# Mutating a minibinder against a LysR family regulator

The target was a regulatory helix-turn-helix protein of the LysR family from Paracidovorax cattleyae, possibly just one domain of it.

Target sequence: MASMYLPHLAYLRAVIEHGSFAAAARVCGVSQPAVSHGMRMLQARFDAPLLVREGRRRVPTELALRVAAESRPLAEGIEALVPGGQGRHPAAPGCCAPA

Starting binder: SEELPQLEAELKMMKKLLREFKARFERTIKRTKNPERRKILYKIMSIILELAKEDIEEFEKELEKKKKKEKKKKQ

Backbone model:
């Protein structure tokens, strides 16, 4: 099964907001390995770091902040439409519901 | 049968969302005067469009497989 890249943008937003892969996974209703995999795939495509370590925390780069902000309406719209990849979790409102 | 029309509608909406994203992003780029920031924005837009195109193509492949299965069942 080929992976869907656009849902990984929602994982990026969650990592930015919550500061860890574990917290992002809980909010998005997916496994932590799925979040980690999505971050690796996005970083490979951008050929630049999206997250860097500062001590025990993962801190977003300026690129990551821009990517998350510019892609938000697209990623939220796709996530609402396409449950086949990830993100079908009616009990977990957090991943793509800031407003 | 009912699944196929819903999936086709979802594909159409994905394409619409992508067109809207592209149009909005291009307006943001046009408003950006700093040449270095414009280069970064073009890169971001290009990569996101590539990712979305790959996802849409995969969705289309899965949809075609379902259409073939539905034809075999009817025959």
């Amino acid at each position: 099964m080929a992976s869907m890249y656009l849902p990984h943008l929602a994982y990026l937003r969650a990592v930015i907001e919550h500061g860890s892969f574990a917290a992002a996974a809980r909010v998005c209703g997916v496994s932590q390995p799925a979040v980690s995999h999505g971050m690796r795939m996005l970083q490979a495509r951008f050929d630049a770091p999206l997250l860097v370590r500062e001590g025990r925390r993962r801190v977003p780069t300026e690129l990551a902040l821009r990517v998350a902000a510019e892609s938000r309406p697209l990623a939220e719209g796709i996530e609402a439409l396409v449950p086949g990849g990830q993100g079908r979790h009616p009990a977990a409102p957090g991943c793509c519901a800031p407003a | 049968s009912e699944e196929l029309p819903q999936l086709e509608a979802e594909l159409k909406m994905m394409k619409k969302l992508l067109r809207e994203f592209k149009a909005r992003f291009e307006r943001t780029i046009k408003r950006t005067k700093n040449p270095e920031r414009r280069k970064i924005l073009y890169k971001i837009m290009s990569i996101i469009l590539e990712l979305a195109k790959e996802d849409i193509e995969e969705f289309e492949k899965e949809l075609e497989k379902k259409k073939k299965k539905e034809k075999k069942k009817k025959q």

Every structure and outcome here came from computation, and none was measured in the laboratory.

## 1. L51K

We began with Leu51, in the binder's second helix, which rested against target Tyr5 and Arg45. With L51K, predicted engagement was severely impaired, so the starting design remained the current lead. No reliable pose emerged. Lysine probably put an unwelcome positive charge in a greasy spot beside an arginine.

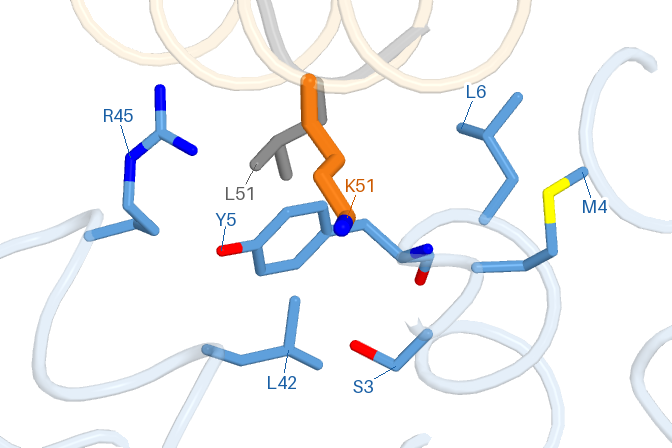
L51K laid onto the earlier pose near target Tyr5 and Arg45, with the old side chain gray, the new one orange and target residues blue. In every panel, a dashed line is a polar contact in that particular model; the text follows the consensus of the predictions, so the two can differ.

## 2. A52I/D55V/F59W

Binder Ala52 touched target Leu6, Asp55 hydrogen-bonded to the backbone of target Tyr5 and Leu6, and Phe59 had no steady partner. For this candidate, modelled association was disfavored relative to the current lead. Ile52 reached target Leu74 and Ile78, Val55 met Ser3, and Trp59 stayed unengaged. Valine's side chain cannot hydrogen-bond, a plausible cost, though the mutations came together.

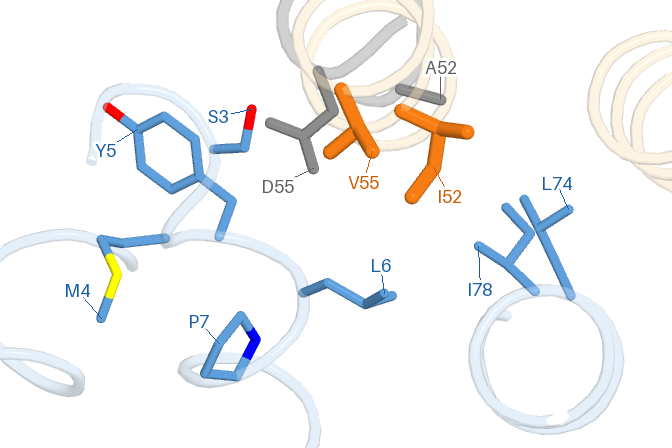
D55V and A52I with target Ser3, Tyr5, Leu6, Leu74 and Ile78.

## 3. L51Q

Back to the binder's leucine against target Tyr5 and Arg45. Swapping in glutamine gave a far weaker predicted binder, with no dependable pose. Glutamine is neutral, so charge was probably only part of lysine's problem: this site seemed to need hydrophobic packing.

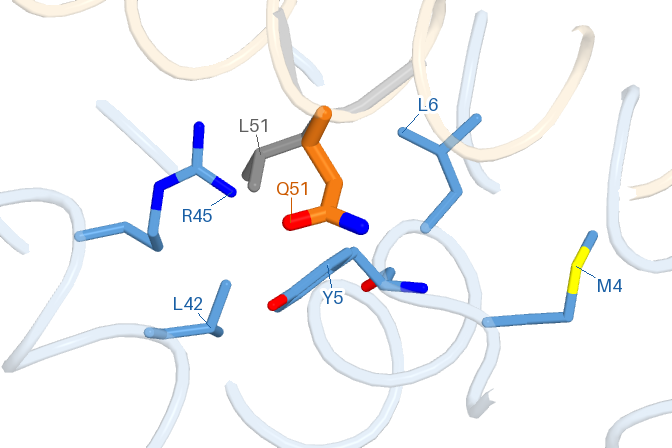
L51Q laid onto the earlier pose near target Tyr5, Leu42 and Arg45.

## 4. E10D/R24F/F25I

In the binder's first helix, Glu10 grazed target Leu81, Arg24 lay on Pro73, and Phe25 on Glu70. These mutations rendered the binder less sticky in the model. It docked differently, with Phe24 on target Leu74 and Gly77, Ile25 brushing Leu74 and Ile78, and Asp10 free. The new aromatic ring may have drawn the helix toward another hydrophobic patch.

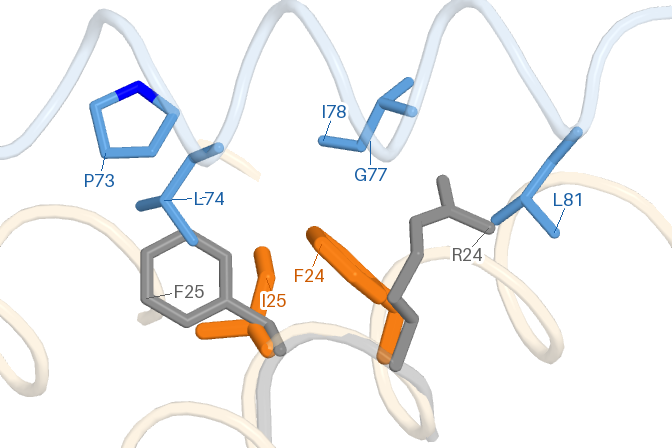
R24F and F25I, with the old binder laid onto the new pose, near target Pro73, Leu74, Gly77 and Ile78.

## 5. I48F

Binder Ile48, in the second helix, sat against target Ser71. What I48F produced was much weaker predicted binding, without a trustworthy pose. Both side chains are hydrophobic, so the ring was probably too bulky or the wrong shape.

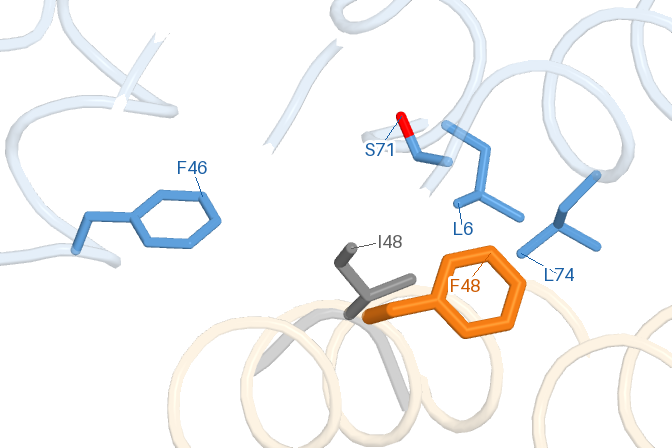
I48F laid onto the earlier pose among target Leu6, Phe46, Ser71 and Leu74.

## 6. L41F/E54Y/E58N

Binder Leu41 leaned on target Arg66, Glu54 formed a salt bridge with Arg45, and Glu58 touched Ala2. With all three mutated, predicted engagement was roughly preserved, and the current lead stayed. Phe41 kept target Arg66, Tyr54 lay against Ser3 and Tyr5, and Asn58 skimmed Ser3. Aromatic packing may have compensated for the lost salt bridge.

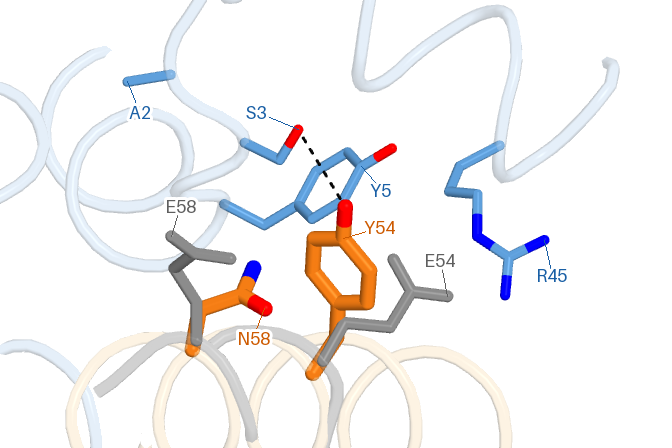
E54Y and E58N with target Ala2, Ser3, Tyr5 and Arg45.

## 7. E10V/M14N/L17Y

Along the binder's first helix, Glu10 brushed target Leu81, Met14 covered Ile78, and Leu17 covered Gly77 and Ile78. Modelled association was strongly disfavored for this candidate. The pose shifted, and Tyr17 extended to target Leu81, while Val10 and Asn14 held no steady contact. Losing methionine's nonpolar cover and crowding position 17 could both have contributed.

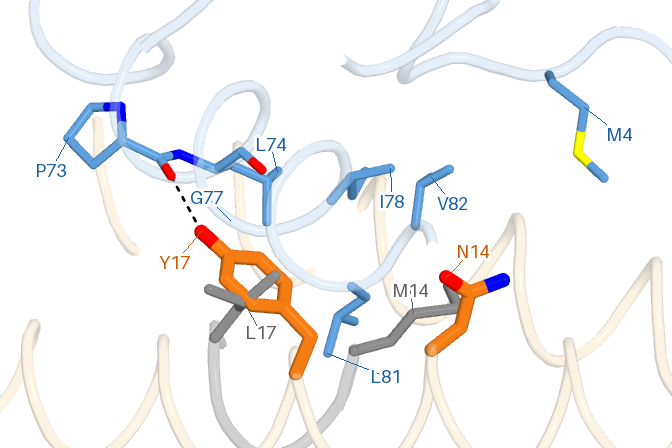
L17Y and M14N with target Gly77, Ile78 and Leu81.

## 8. L7M

Leu7, early in the binder's first helix, had no steady target contact. Swapping in methionine gave a stronger predicted binder, which became the current lead. Met7 had no partner either, and binder Glu58 lost target Ala2, so the contacts did not explain the gain.

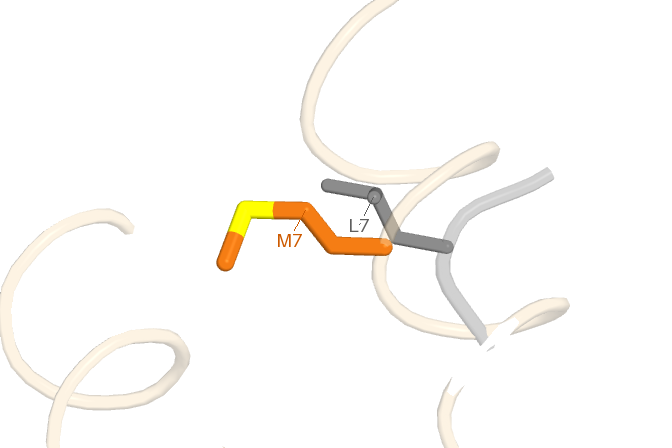
L7M, with no target residue close enough to be drawn.

## 9. L17F/E50D/E62M

Binder Leu17 rested on target Gly77 and Ile78, Glu50 paired with Arg45, and the binder's Glu62 touched target Met1. These mutations made the binder far less sticky in the model, and no convincing pose was found. A second ring at position 17 again raised the suspicion of crowding, but the shorter aspartate might also have struggled to reach target Arg45.

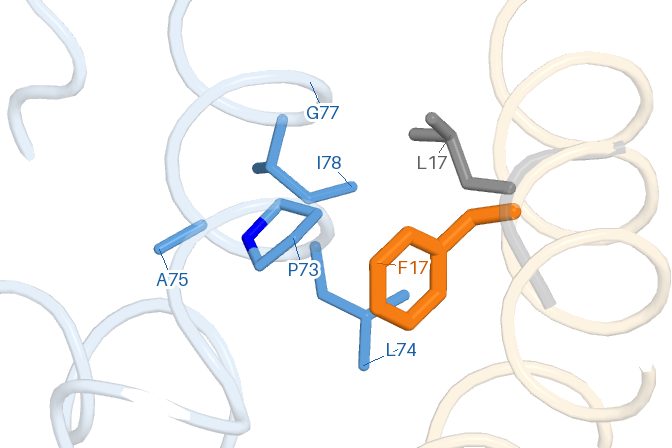
L17F laid onto the earlier pose near target Leu74, Gly77 and Ile78.

## 10. E50G

This candidate changed only binder Glu50, the salt-bridge partner of target Arg45. The result was weaker predicted binding. Gly50 scarcely reached the arginine, and binder Met45 and Ile48 left target Glu70, although Phe25 gained it. Glycine removed the charge pairing and probably destabilized the helix too.

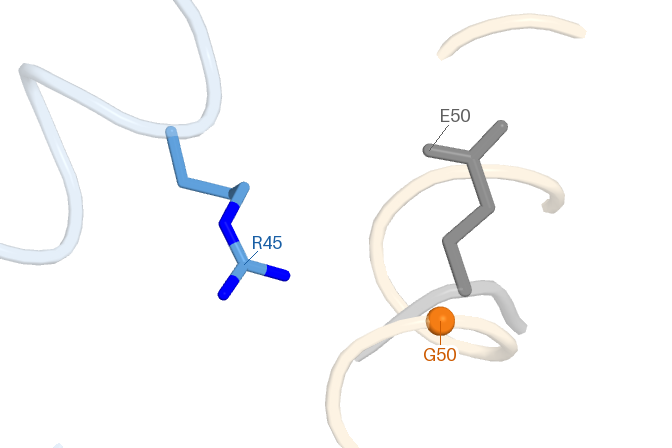
E50G beside target Arg45.

## 11. I44V/E50F/E62K

Binder Ile44 nestled against target Leu63, Arg66 and Val67, while Glu50 paired with Arg45 and Glu62 touched Met1. With these mutations, predicted engagement was badly impaired. Val44 traded target Leu63 for Glu70, Phe50 lay on Arg45 without a salt bridge, and Lys62 had no steady contact. Losing the acid at position 50 probably hurt again, though the other mutations may have shared the blame.

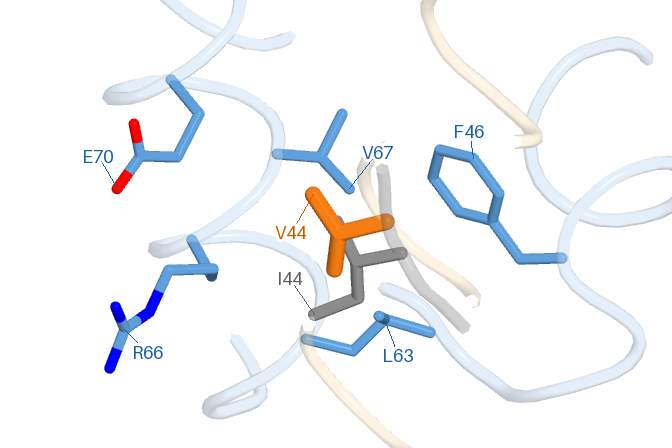
I44V with target Leu63, Arg66, Val67 and Glu70.

## 12. M13K/F25M/I40Q

Binder Met13 touched target Leu81, while Phe25 and Ile40 had no steady partners in the current lead. For this candidate, modelled association was favored, and it took over as the current lead. Lys13 kept target Leu81, Met25 met Glu70, and Gln40 lay against Leu63 and hydrogen-bonded to the target's Glu62. Binder Ile48 lost target Glu70 and Ser71. Recruiting two idle positions may have helped, but no mutation was tested alone.

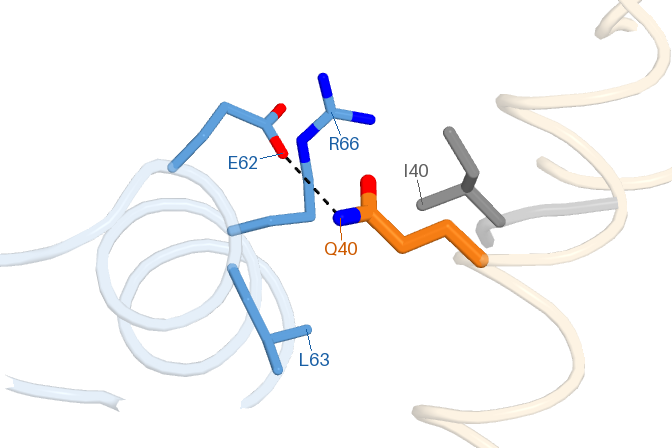
I40Q with target Glu62, Leu63 and Arg66.

## 13. E58T

Binder Glu58, in the second helix, was again touching target Ala2. With threonine swapped in, the candidate was predicted to bind much like the current lead, and was not kept. Thr58 held the same contact, suggesting that this edge position needed no charge.

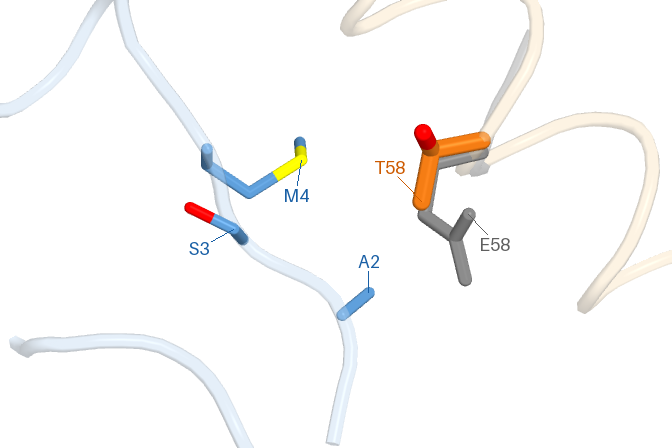
E58T with target Ala2, Ser3 and Met4.

## 14. E3G

Glu3, at the start of the binder's first helix, had no steady target contact. E3G left the binder about as sticky in the model, and was set aside. Gly3 stayed unengaged. Binder Gln40 lost its hydrogen bond to target Glu62, hinting that this bond mattered little.

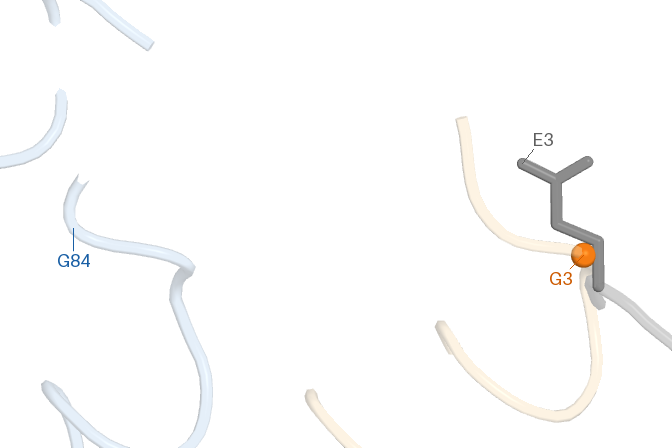
E3G with target Gly84.

## 15. E10A/L18R/I47V

Binder Glu10 skimmed target Leu81 and Val82, Leu18 grazed Leu74, and Ile47 rested on Arg45 and Phe46. What these mutations produced was tighter predicted binding, and a new current lead. Ala10 still brushed target Leu81, Arg18 brushed Leu74, and Val47 kept both partners. Binder Lys43 and Ile48 gained target Phe46, while Gln40 lost its hydrogen bond. The smaller valine perhaps let the helix settle around that ring, though its share was not isolated.

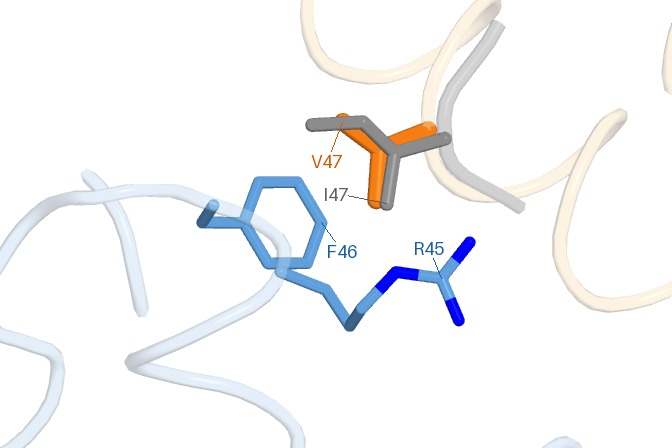
I47V with target Arg45 and Phe46.

## 16. K13Q/L17N/L51M

Binder Lys13 touched target Leu81, Leu17 covered Gly77 and Ile78, and Leu51 met Tyr5 and Arg45. With these mutations, predicted engagement was impaired. The pose shifted: Gln13 moved onto target Gly77 and Ile78, Asn17 hydrogen-bonded to the backbone of Leu74 and Glu76, and Met51 added Leu9, Leu42 and Phe46. Binder Arg24, Ala52 and Glu54 lost packing, so the new contacts apparently did not repay the displacement.

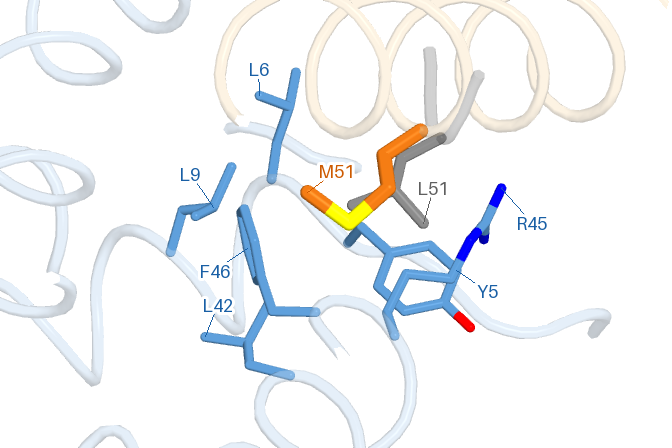
L51M with target Tyr5, Leu9, Leu42, Arg45 and Phe46.

## 17. F21R/L51Y/D55M

Binder Phe21 lay on target Leu74, Leu51 on Tyr5 and Arg45, and Asp55 bonded to the backbone of Tyr5 and Leu6. Modelled association was heavily disfavored against the current lead. Arg21 formed a salt bridge with target Glu70, Tyr51 moved to Leu6, Pro7 and Leu9, and Met55 turned to Ile78. Even with a hydrogen bond from Tyr51 to the target's Leu6 backbone, disrupting the original anchors probably cost too much.

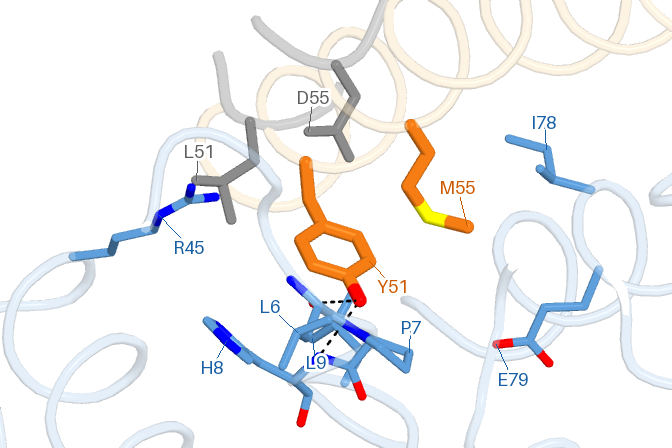
L51Y and D55M with target Leu6, Pro7, Leu9 and Ile78.

## 18. M14G/R24Q/A52S

Binder Met14 covered target Ile78, Arg24 lay on Pro73 and bonded to the Glu70 backbone, and Ala52 touched Leu6. Swapping in these mutations gave a weaker predicted binder. All three new residues made only glancing contacts, and binder Lys13 and Leu17 lost target Leu81 and Ile78, respectively. Smaller or more polar side chains probably left the hydrophobic surface poorly covered.

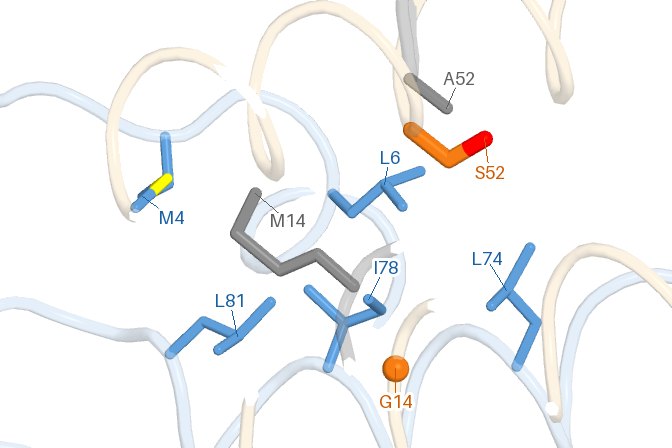
M14G and A52S with target Leu6, Leu74 and Ile78.

## What the predictions favored

The best design was candidate 15, carrying L7M/E10A/M13K/L18R/F25M/I40Q/I47V. It was predicted to bind far better than the starting design, with a confidently modelled interface.

Final binder: SEELPQMEAALKKMKKLRREFKARMERTIKRTKNPERRKQLYKIMSVILELAKEDIEEFEKELEKKKKKEKKKKQ

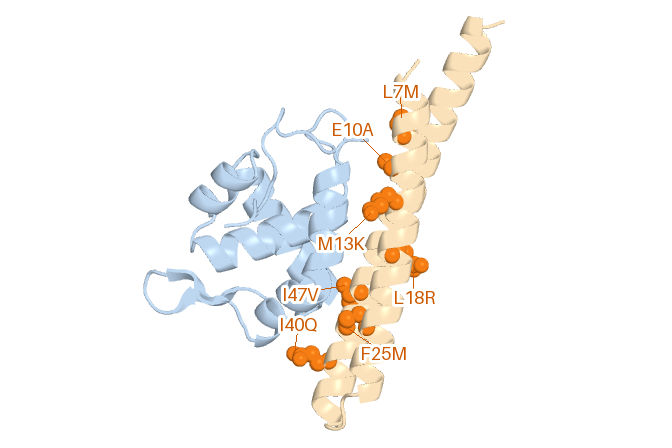
The final complex, with the target pale blue, the binder pale orange and side chains that differ from the start as orange spheres.

On the binder's second helix, the predictions favored aliphatic side chains of moderate size: Leu51 against target Tyr5 and Arg45, Val47 and Ile48 around Phe46, and Ile44 against Leu63, Arg66 and Val67. Beside these they favored two binder acids, Glu50, which paired with target Arg45 in earlier leads, and Asp55, which held the backbone of Tyr5 and Leu6. Binder positions 54 and 58 appeared more forgiving.

On the first helix, they favored hydrophobic Met14, Leu17 and Phe21 over the target's Leu74, Gly77 and Ile78, with binder Arg24 on target Pro73, though this evidence came from combined mutations.

The clearest things to avoid, each tested alone, were lysine or glutamine at binder position 51, phenylalanine at 48 and glycine at 50. Candidates that replaced Met14, Leu17 or Asp55 also consistently fared worse. The predicted gains came from leaving those anchors in place and making modest changes around them.